Designing a minibinder against a bacterial methyltransferase

The site on this bacterial class I SAM-dependent methyltransferase mixes small nonpolar side chains with charged ones, spread over helices and loops. The chemical problem is to cover the nonpolar surface while giving polar groups partners that make up for the water they lose.

Target sequence: MGDLVGIFSKRGAATADIGCGSGREVAWLNANGFPAEGFDASEGLLAEARSRYPRLSFARAELPDLRGIASGSFDNVLCETVIMHLDPTLIAPSVRRMFELVKPGGVFYLSWRVTAGYDARDAHGRLYAAFDTALVRAELAGAELLLDAEVVSASSGKVIHRIVARQRD

Starting binder, 81 residues: QSVVANLLRTYSALRRASPDISRSRKIILKLIQRQGYNPEQLRKLIDEVTEAIKKAKGDDKKKLKEIRAIAKLALKIAENQ

Co-folded model of the target and the binder:
């Protein structure tokens, strides 16, 4: 989250958090002067988010279509550790759609947990897709890439691929 | 969005972004294989791509022919398992 402050230097810039879960990141952004709305496909997680943060905005939306969200309507779009859980055939269209939500000159922050070799599932059966980064980069070919790097997450110990892309004017 | 339309847009974006045709083809092959299709379903996909080829022009038509070749490879692999 601290890394995002440098990206979101303009206070008051509107942010969409795609795959917001129970709303922690949305809450942090709003508390730090970055208006944010959360979107998630899970009604259970949204119910928790709304209960915990009743003054913040959470709505149901599902990748790849994100129905009801206007293209070019956000200064920043955030999607952290979501796309590796998608059916791999939905990764590219999901990235494309999320980038389209970003205003001209705005910023798309995307991260995912890297799985080498084959798709994996955790003890609860949750998918961690193994996919070539070209699948993502191709959908961002028209963008200015401000960050495209892998790091080891301090909280999970896993390899995280992070991309920050600026939308064209 | 149909599977065929998604494959076309994805493959076209890959080809525009990189000169590495082999890598782009491998990515498409893996996407097709991850659908979990049995051979009959792969034949149906090939038929759908063939119908899309008939309606397509220019670069889209060329890319769909390449996607069909990749789907036929996926079918050959599936039939040998």
């Amino acid at each position: 989250m601290g890394d995002l402050v440098g990206i979101f230097s303009k206070r008051g810039a509107a942010t969409a958090d795609i795959g917001c879960g129970s709303g922690r990141e949305v809450a942090w952004l709003n508390a730090n002067g970055f208006p944010a709305e959360g979107f998630d496909a899970s009604e259970g997680l949204l119910a928790e988010a709304r209960s915990r943060y009743p003054r913040l905005s959470f709505a149901r939306a599902e990748l790849p279509d994100l129905r009801g969200i206007a293209s070019g309507s956000f200064d920043n779009v955030l999607c952290e550790t979501v796309i590796m859980h998608l059916d791999p055939t939905l990764i590219a269209p999901s990235v494309r759609r999320m980038f389209e939500l970003v205003k001209p000159g705005g910023v798309f922050y995307l991260s995912w947990r890297v799985t080498a070799g084959y798709d994996a599932r955790d003890a609860h059966g949750r998918l961690y897709a193994a996919f070539d980064t070209a699948l993502v980069r191709a959908e961002l070919a028209g963008a200015e890439l401000l960050l495209d790097a892998e790091v080891v997450s301090a909280s999970s110990g896993k390899v995280i691929h992070r991309i920050v892309a600026r939308q064209r004017d | 969005q149909s599977v065929v339309a998604n494959l076309l847009r994805t493959y076209s974006a890959l080809r525009r972004a990189s000169p590495d045709i082999s890598r782009s083809r491998k990515i498409i092959l893996k996407l097709i294989q991850r659908q979990g299709y049995n051979p009959e379903q792969l034949r149906k996909l090939i038929d759908e791509v063939t119908e899309a080829i008939k309606k397509a022009k220019g670069d889209d038509k060329k890319k769909l022919k390449e996607i069909r070749a990749i789907a036929k490879l996926a079918l050959k692999i599936a039939e040998n398992q």

All the structures and outcomes here come from computation, and none has been measured.

Trial 1. Q: Binder A13, in helix 1, rests against target A138. What does A13->S do? A: It is expected to help, and it is kept. S13 hydrogen bonds to target E139, so the gain probably comes from offering that carboxylate a hydroxyl while adding little bulk.

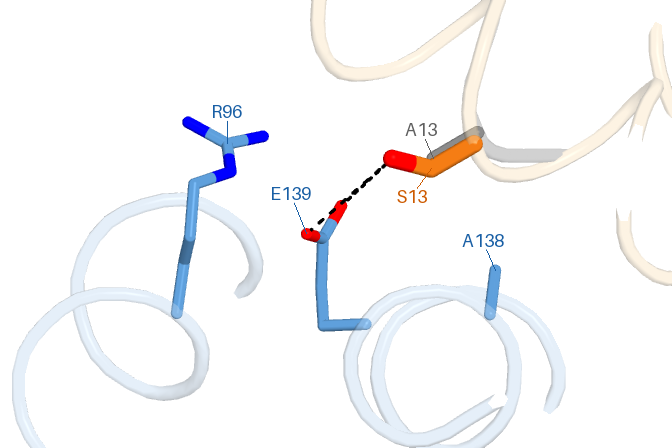
A13->S near target R96, A138 and E139, with the old side chain gray, the new one orange and target residues blue. Dashes in these pictures mark polar contacts in a single prediction; the description keeps to bonds found in a majority of the models.

Trial 2. Q: Binder R34, in helix 2, lies against target P88, forms a salt bridge with D119 and hydrogen bonds to the backbone of A130. How does R34->Q compare with the best design so far? A: It is far inferior by the score, with no reliable binding mode predicted. Glutamine is shorter and neutral, and this version of the interface may depend on the salt bridge. R34 stays.

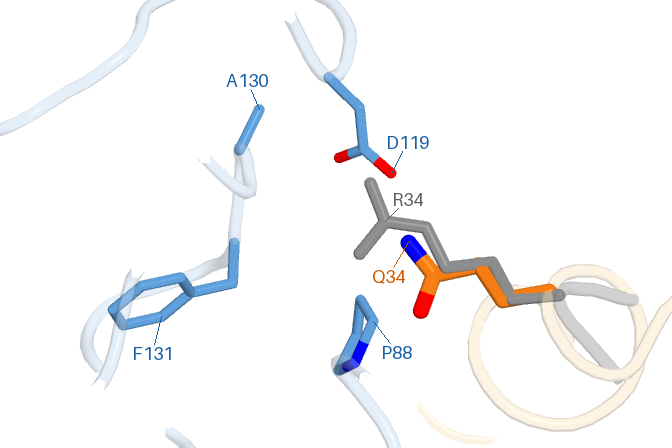
R34->Q overlaid on the earlier pose, with target P88, D119 and A130.

Trial 3. Q: Binder A17, in helix 1, touches target A138. What follows from A17->N? A: The calculation disfavors it, so alanine remains. N17 hydrogen bonds to the backbone of A138 and touches both A138 and A141. These added contacts do not explain the result, though asparagine's poorer fit to helices may contribute.

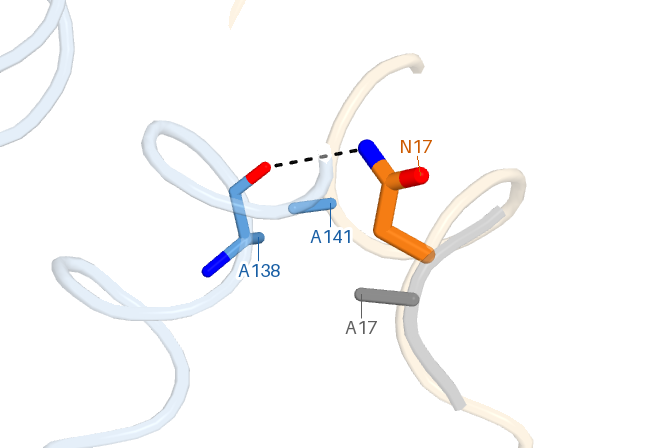
N17 from A17->N beside target A138 and A141.

Trial 4. Q: Binder L31, in helix 2, sits among target P88, T89 and L135. How does L31->V fare? A: It is expected to hurt and is dropped. V31 still meets T89 and L135 but no longer reaches P88, suggesting that the shorter side chain underfills this patch.

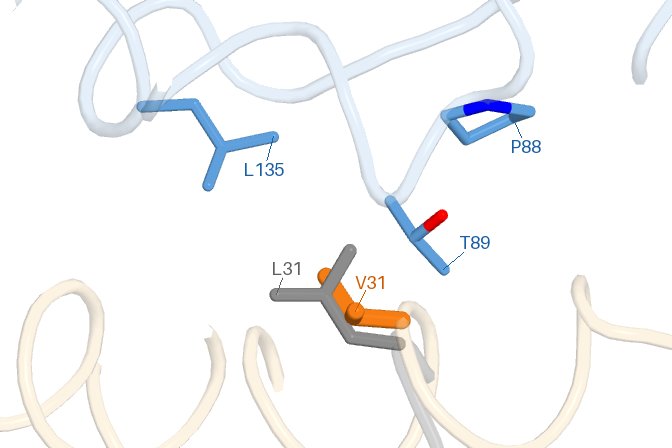
L31->V with target P88, T89 and L135.

Trial 5. Q: Binder S13 hydrogen bonds to target E139. What happens with S13->V? A: The calculation strongly disfavors it and cannot place the binder with confidence. Alanine also lacks a hydroxyl yet was tolerated, so valine's branched bulk is a likely culprit. S13 is retained.

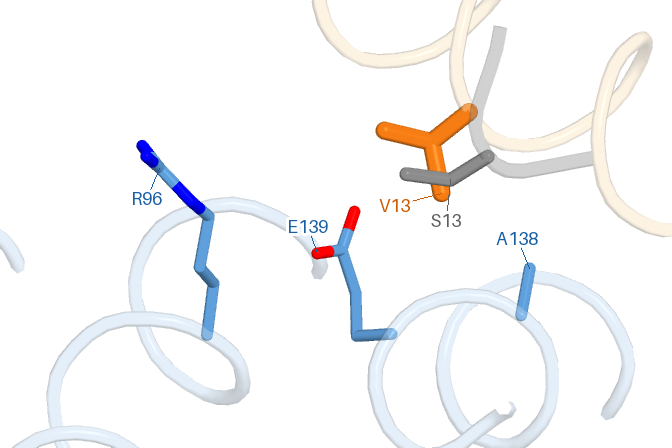
S13->V near target R96, A138 and E139.

Trial 6. Q: Binder N6, in helix 1, hydrogen bonds to the backbone of target T89 and leans on P93. What is the effect of N6->S? A: It is expected to hurt badly, and no dependable pose emerges. Serine is polar too, but probably too short to make the same contacts. N6 stays.

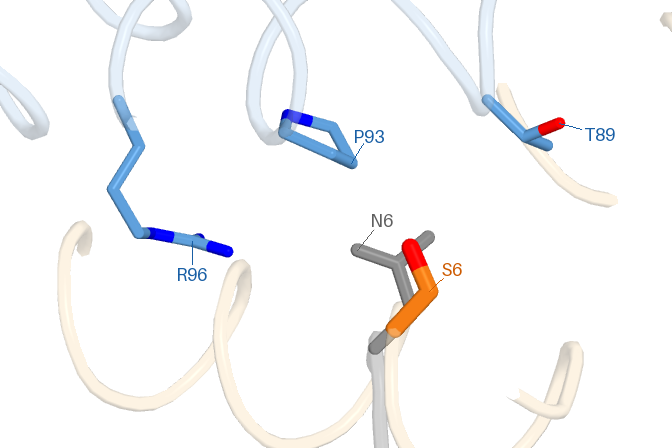
N6->S with target T89, P93 and R96.

Trial 7. Q: Binder R9 lies against the like-charged target R96, and binder L14 touches A134 and A138. In helix 2, binder R23 pairs with target D132, while binder I27 meets D132 and L135. What comes of combining R9->L, L14->E, R23->H and I27->T? A: The set is far inferior by the score, gives no credible complex and is discarded. Putting a charge against two alanines, giving up a salt bridge and shrinking a nonpolar contact could each be costly, but their effects cannot be separated.

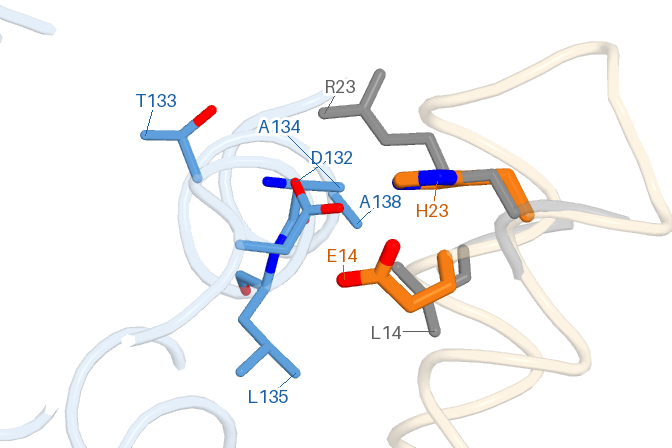
R23->H and L14->E overlaid on the earlier pose, with target D132, A134, L135 and A138.

Trial 8. Q: Binder L31 contacts target P88, T89 and L135. What does L31->S bring? A: It is strongly disfavored, with the binder's placement left uncertain, so leucine stays. Serine is smaller and more polar than valine and probably leaves even more of the patch uncovered.

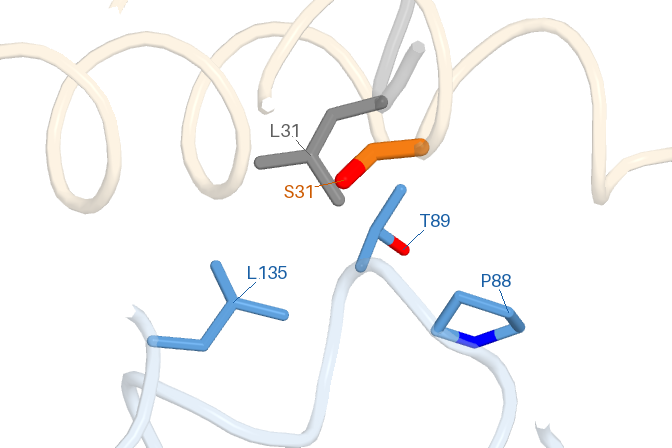
L31->S beside target P88, T89 and L135.

Trial 9. Q: Binder R9, L14 and R23 meet target R96, the A134 and A138 pair, and D132, respectively, while binder Q35 in helix 2 touches target T89. How do R9->M, L14->R, R23->I and Q35->N perform together? A: They are expected to hurt greatly, yield no trustworthy pose and are set aside. As in trial 7, position 14 gains a charge and position 23 loses its arginine. Either could matter, but no single substitution can be blamed.

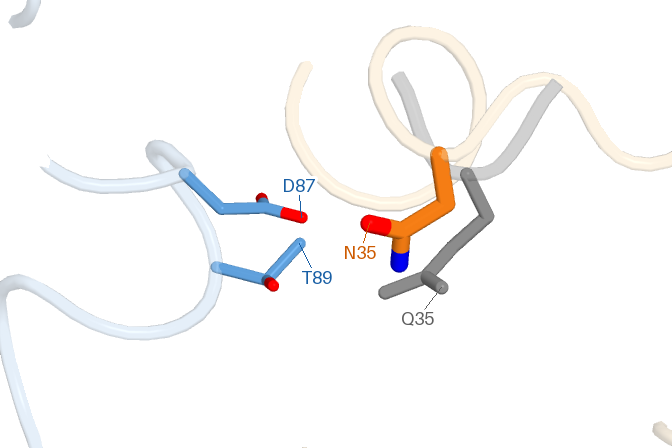
Q35->N overlaid on the earlier pose, with target D87 and T89.

Trial 10. Q: Binder V3 in helix 1 and T50 in helix 3 have no consistent target contact. Binder R9 sits against target R96, and binder R34 engages P88, D119 and A130. What results from V3->I, R9->Y, R34->Q and T50->D? A: This design is far superior by the score, and all four carry forward. I3 reaches target T89. Y9 lies across target A92, P93, R96 and E139 and hydrogen bonds to E139. Q34 touches target P88 and hydrogen bonds to D119 and the A130 backbone, while D50 makes no lasting contact. Elsewhere, binder K30 gains a hydrogen bond to the target G117 backbone, binder N6 and L14 gain packing on T89 and L135 respectively, and binder Q35 loses its packing on T89. Replacing a repulsive charge with a broad ring at position 9 is a plausible benefit, but it is not tested alone. R34->Q was strongly disfavored by itself, so its effect appears to depend on the accompanying substitutions.

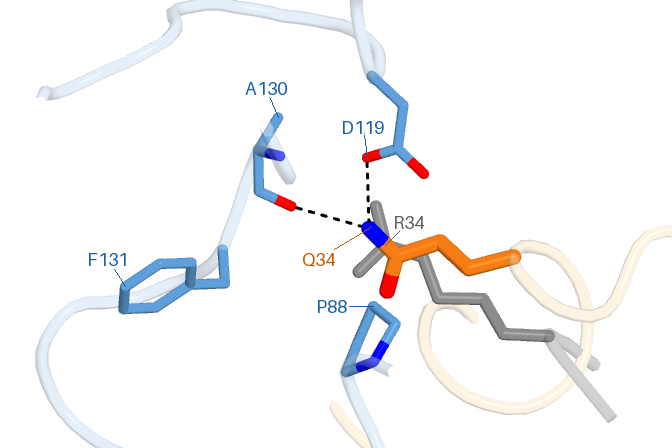
R34->Q with target P88, D119, A130 and F131.

Trial 11. Q: In the best design so far, binder L31 still meets target P88, T89 and L135. Where does L31->K lead? A: The calculation heavily disfavors it and finds no convincing arrangement, so L31 remains. Lysine has ample length but probably brings a charge into a largely nonpolar patch. Together with valine and serine, it suggests that both size and hydrophobicity count here.

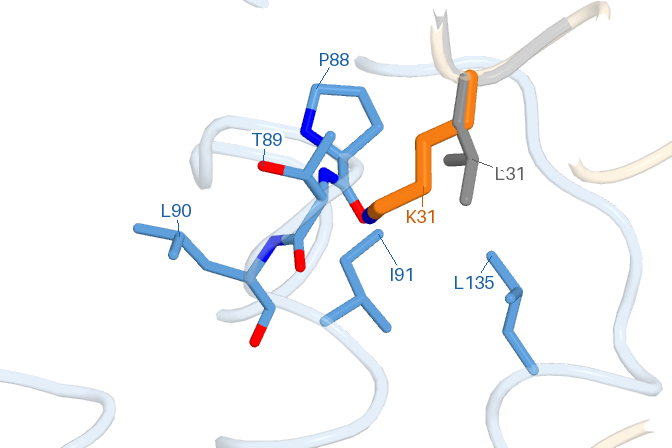
L31->K overlaid on the earlier pose, with target P88, T89 and L135.

Trial 12. Q: Binder R23 forms a salt bridge with target D132. What does R23->M change? A: It is expected to hurt considerably and is not kept. M23 finds no stable partner, the binder shifts, and binder L14 and K30 lose their packing on target L135 and A130, respectively. The charge pair therefore seems to help hold the whole binder in position.

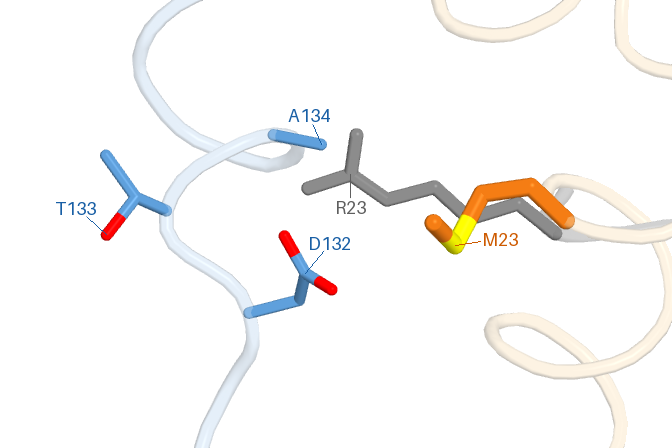
R23->M near target D132, T133 and A134.

Trial 13. Q: Binder Q34 touches target P88 and hydrogen bonds to D119 and the A130 backbone. How does Q34->G turn out? A: It is far inferior by the score, and the predicted pose is unreliable. Glycine has no side chain to make these contacts and may also loosen helix 2. Q34 stays.

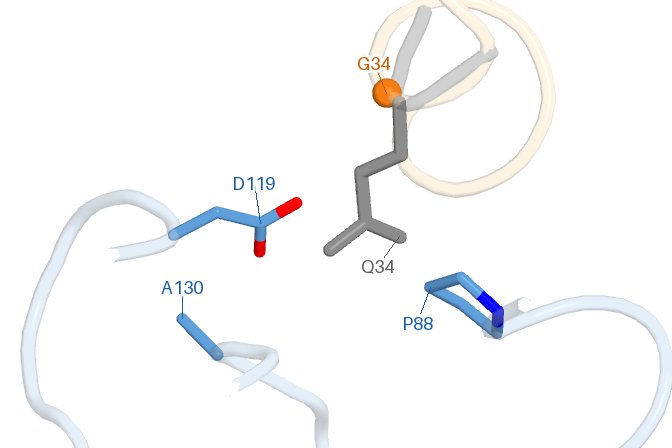
Q34->G overlaid on the earlier pose, with target P88, D119 and A130.

Trial 14. Q: Binder S18, in the loop after helix 1, has no regular contact with the target. What about S18->Y? A: The calculation favors it, and it is kept. Y18 settles against target A134 and A138, although binder L14 loses contact with L135. The ring probably helps by covering nonpolar surface that serine cannot reach.

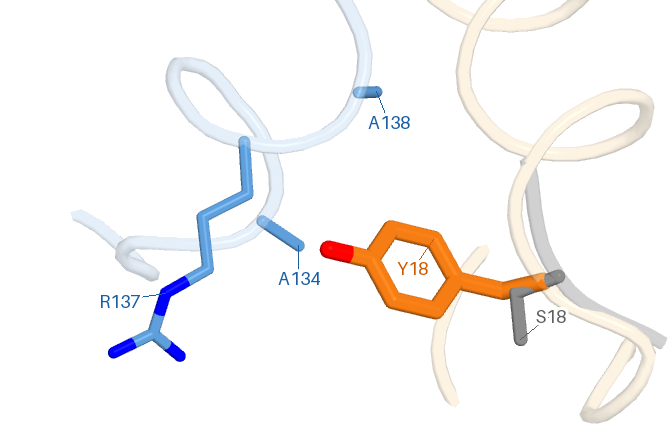
S18->Y with target A134, R137 and A138.

Trial 15. Q: Binder T10, in helix 1, rests on target A92. What is the outcome of T10->F? A: It is expected to hurt severely, with no well-defined complex, and T10 is retained. The helix probably lies too close to the target here to admit a ring.

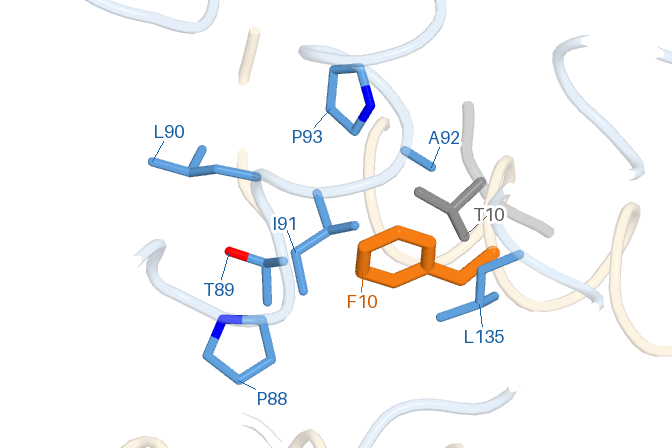
T10->F among target P88, T89, A92, P93 and L135.

The overall best design comes from trial 14 and carries V3->I, R9->Y, A13->S, S18->Y, R34->Q and T50->D. It is far superior to the start by the score, and its interface is predicted with confidence.

Final sequence: QSIVANLLYTYSSLRRAYPDISRSRKIILKLIQQQGYNPEQLRKLIDEVDEAIKKAKGDDKKKLKEIRAIAKLALKIAENQ

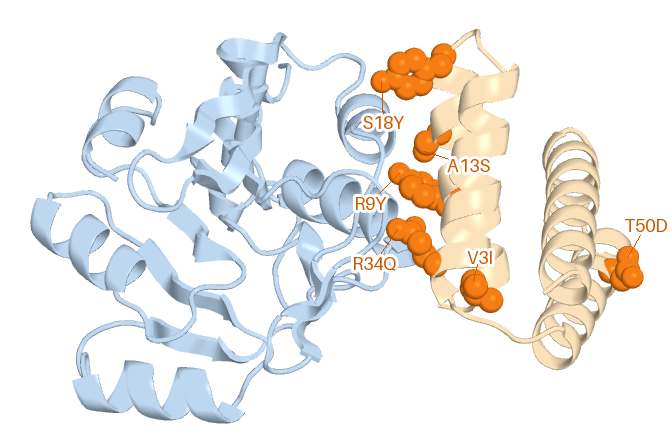
The final complex, with the target pale blue, the binder pale orange and side chains that differ from the start as orange spheres.

For this target, the predictions favor two binder helices that combine fitted nonpolar contacts with well-placed polar groups. On helix 2, they favor leucine at 31 against target P88, T89 and L135, arginine at 23 to pair with D132, and a long hydrogen-bond donor at 34 for D119 and the A130 backbone. On helix 1, they favor asparagine at 6 by target T89, compact residues at 10 and 17, and serine at 13 for E139. Tyrosine at 18 suits target A134 and A138. Tyrosine at 9, isoleucine at 3 and glutamine at 34 have support only as part of a group.

The predictions argue against extra bulk at binder positions 10 and 13, a shorter side chain at 6, a smaller or charged one at 31, a neutral one at 23 and glycine at 34. Charge at 14 is also suspect, though it is tried only alongside other substitutions.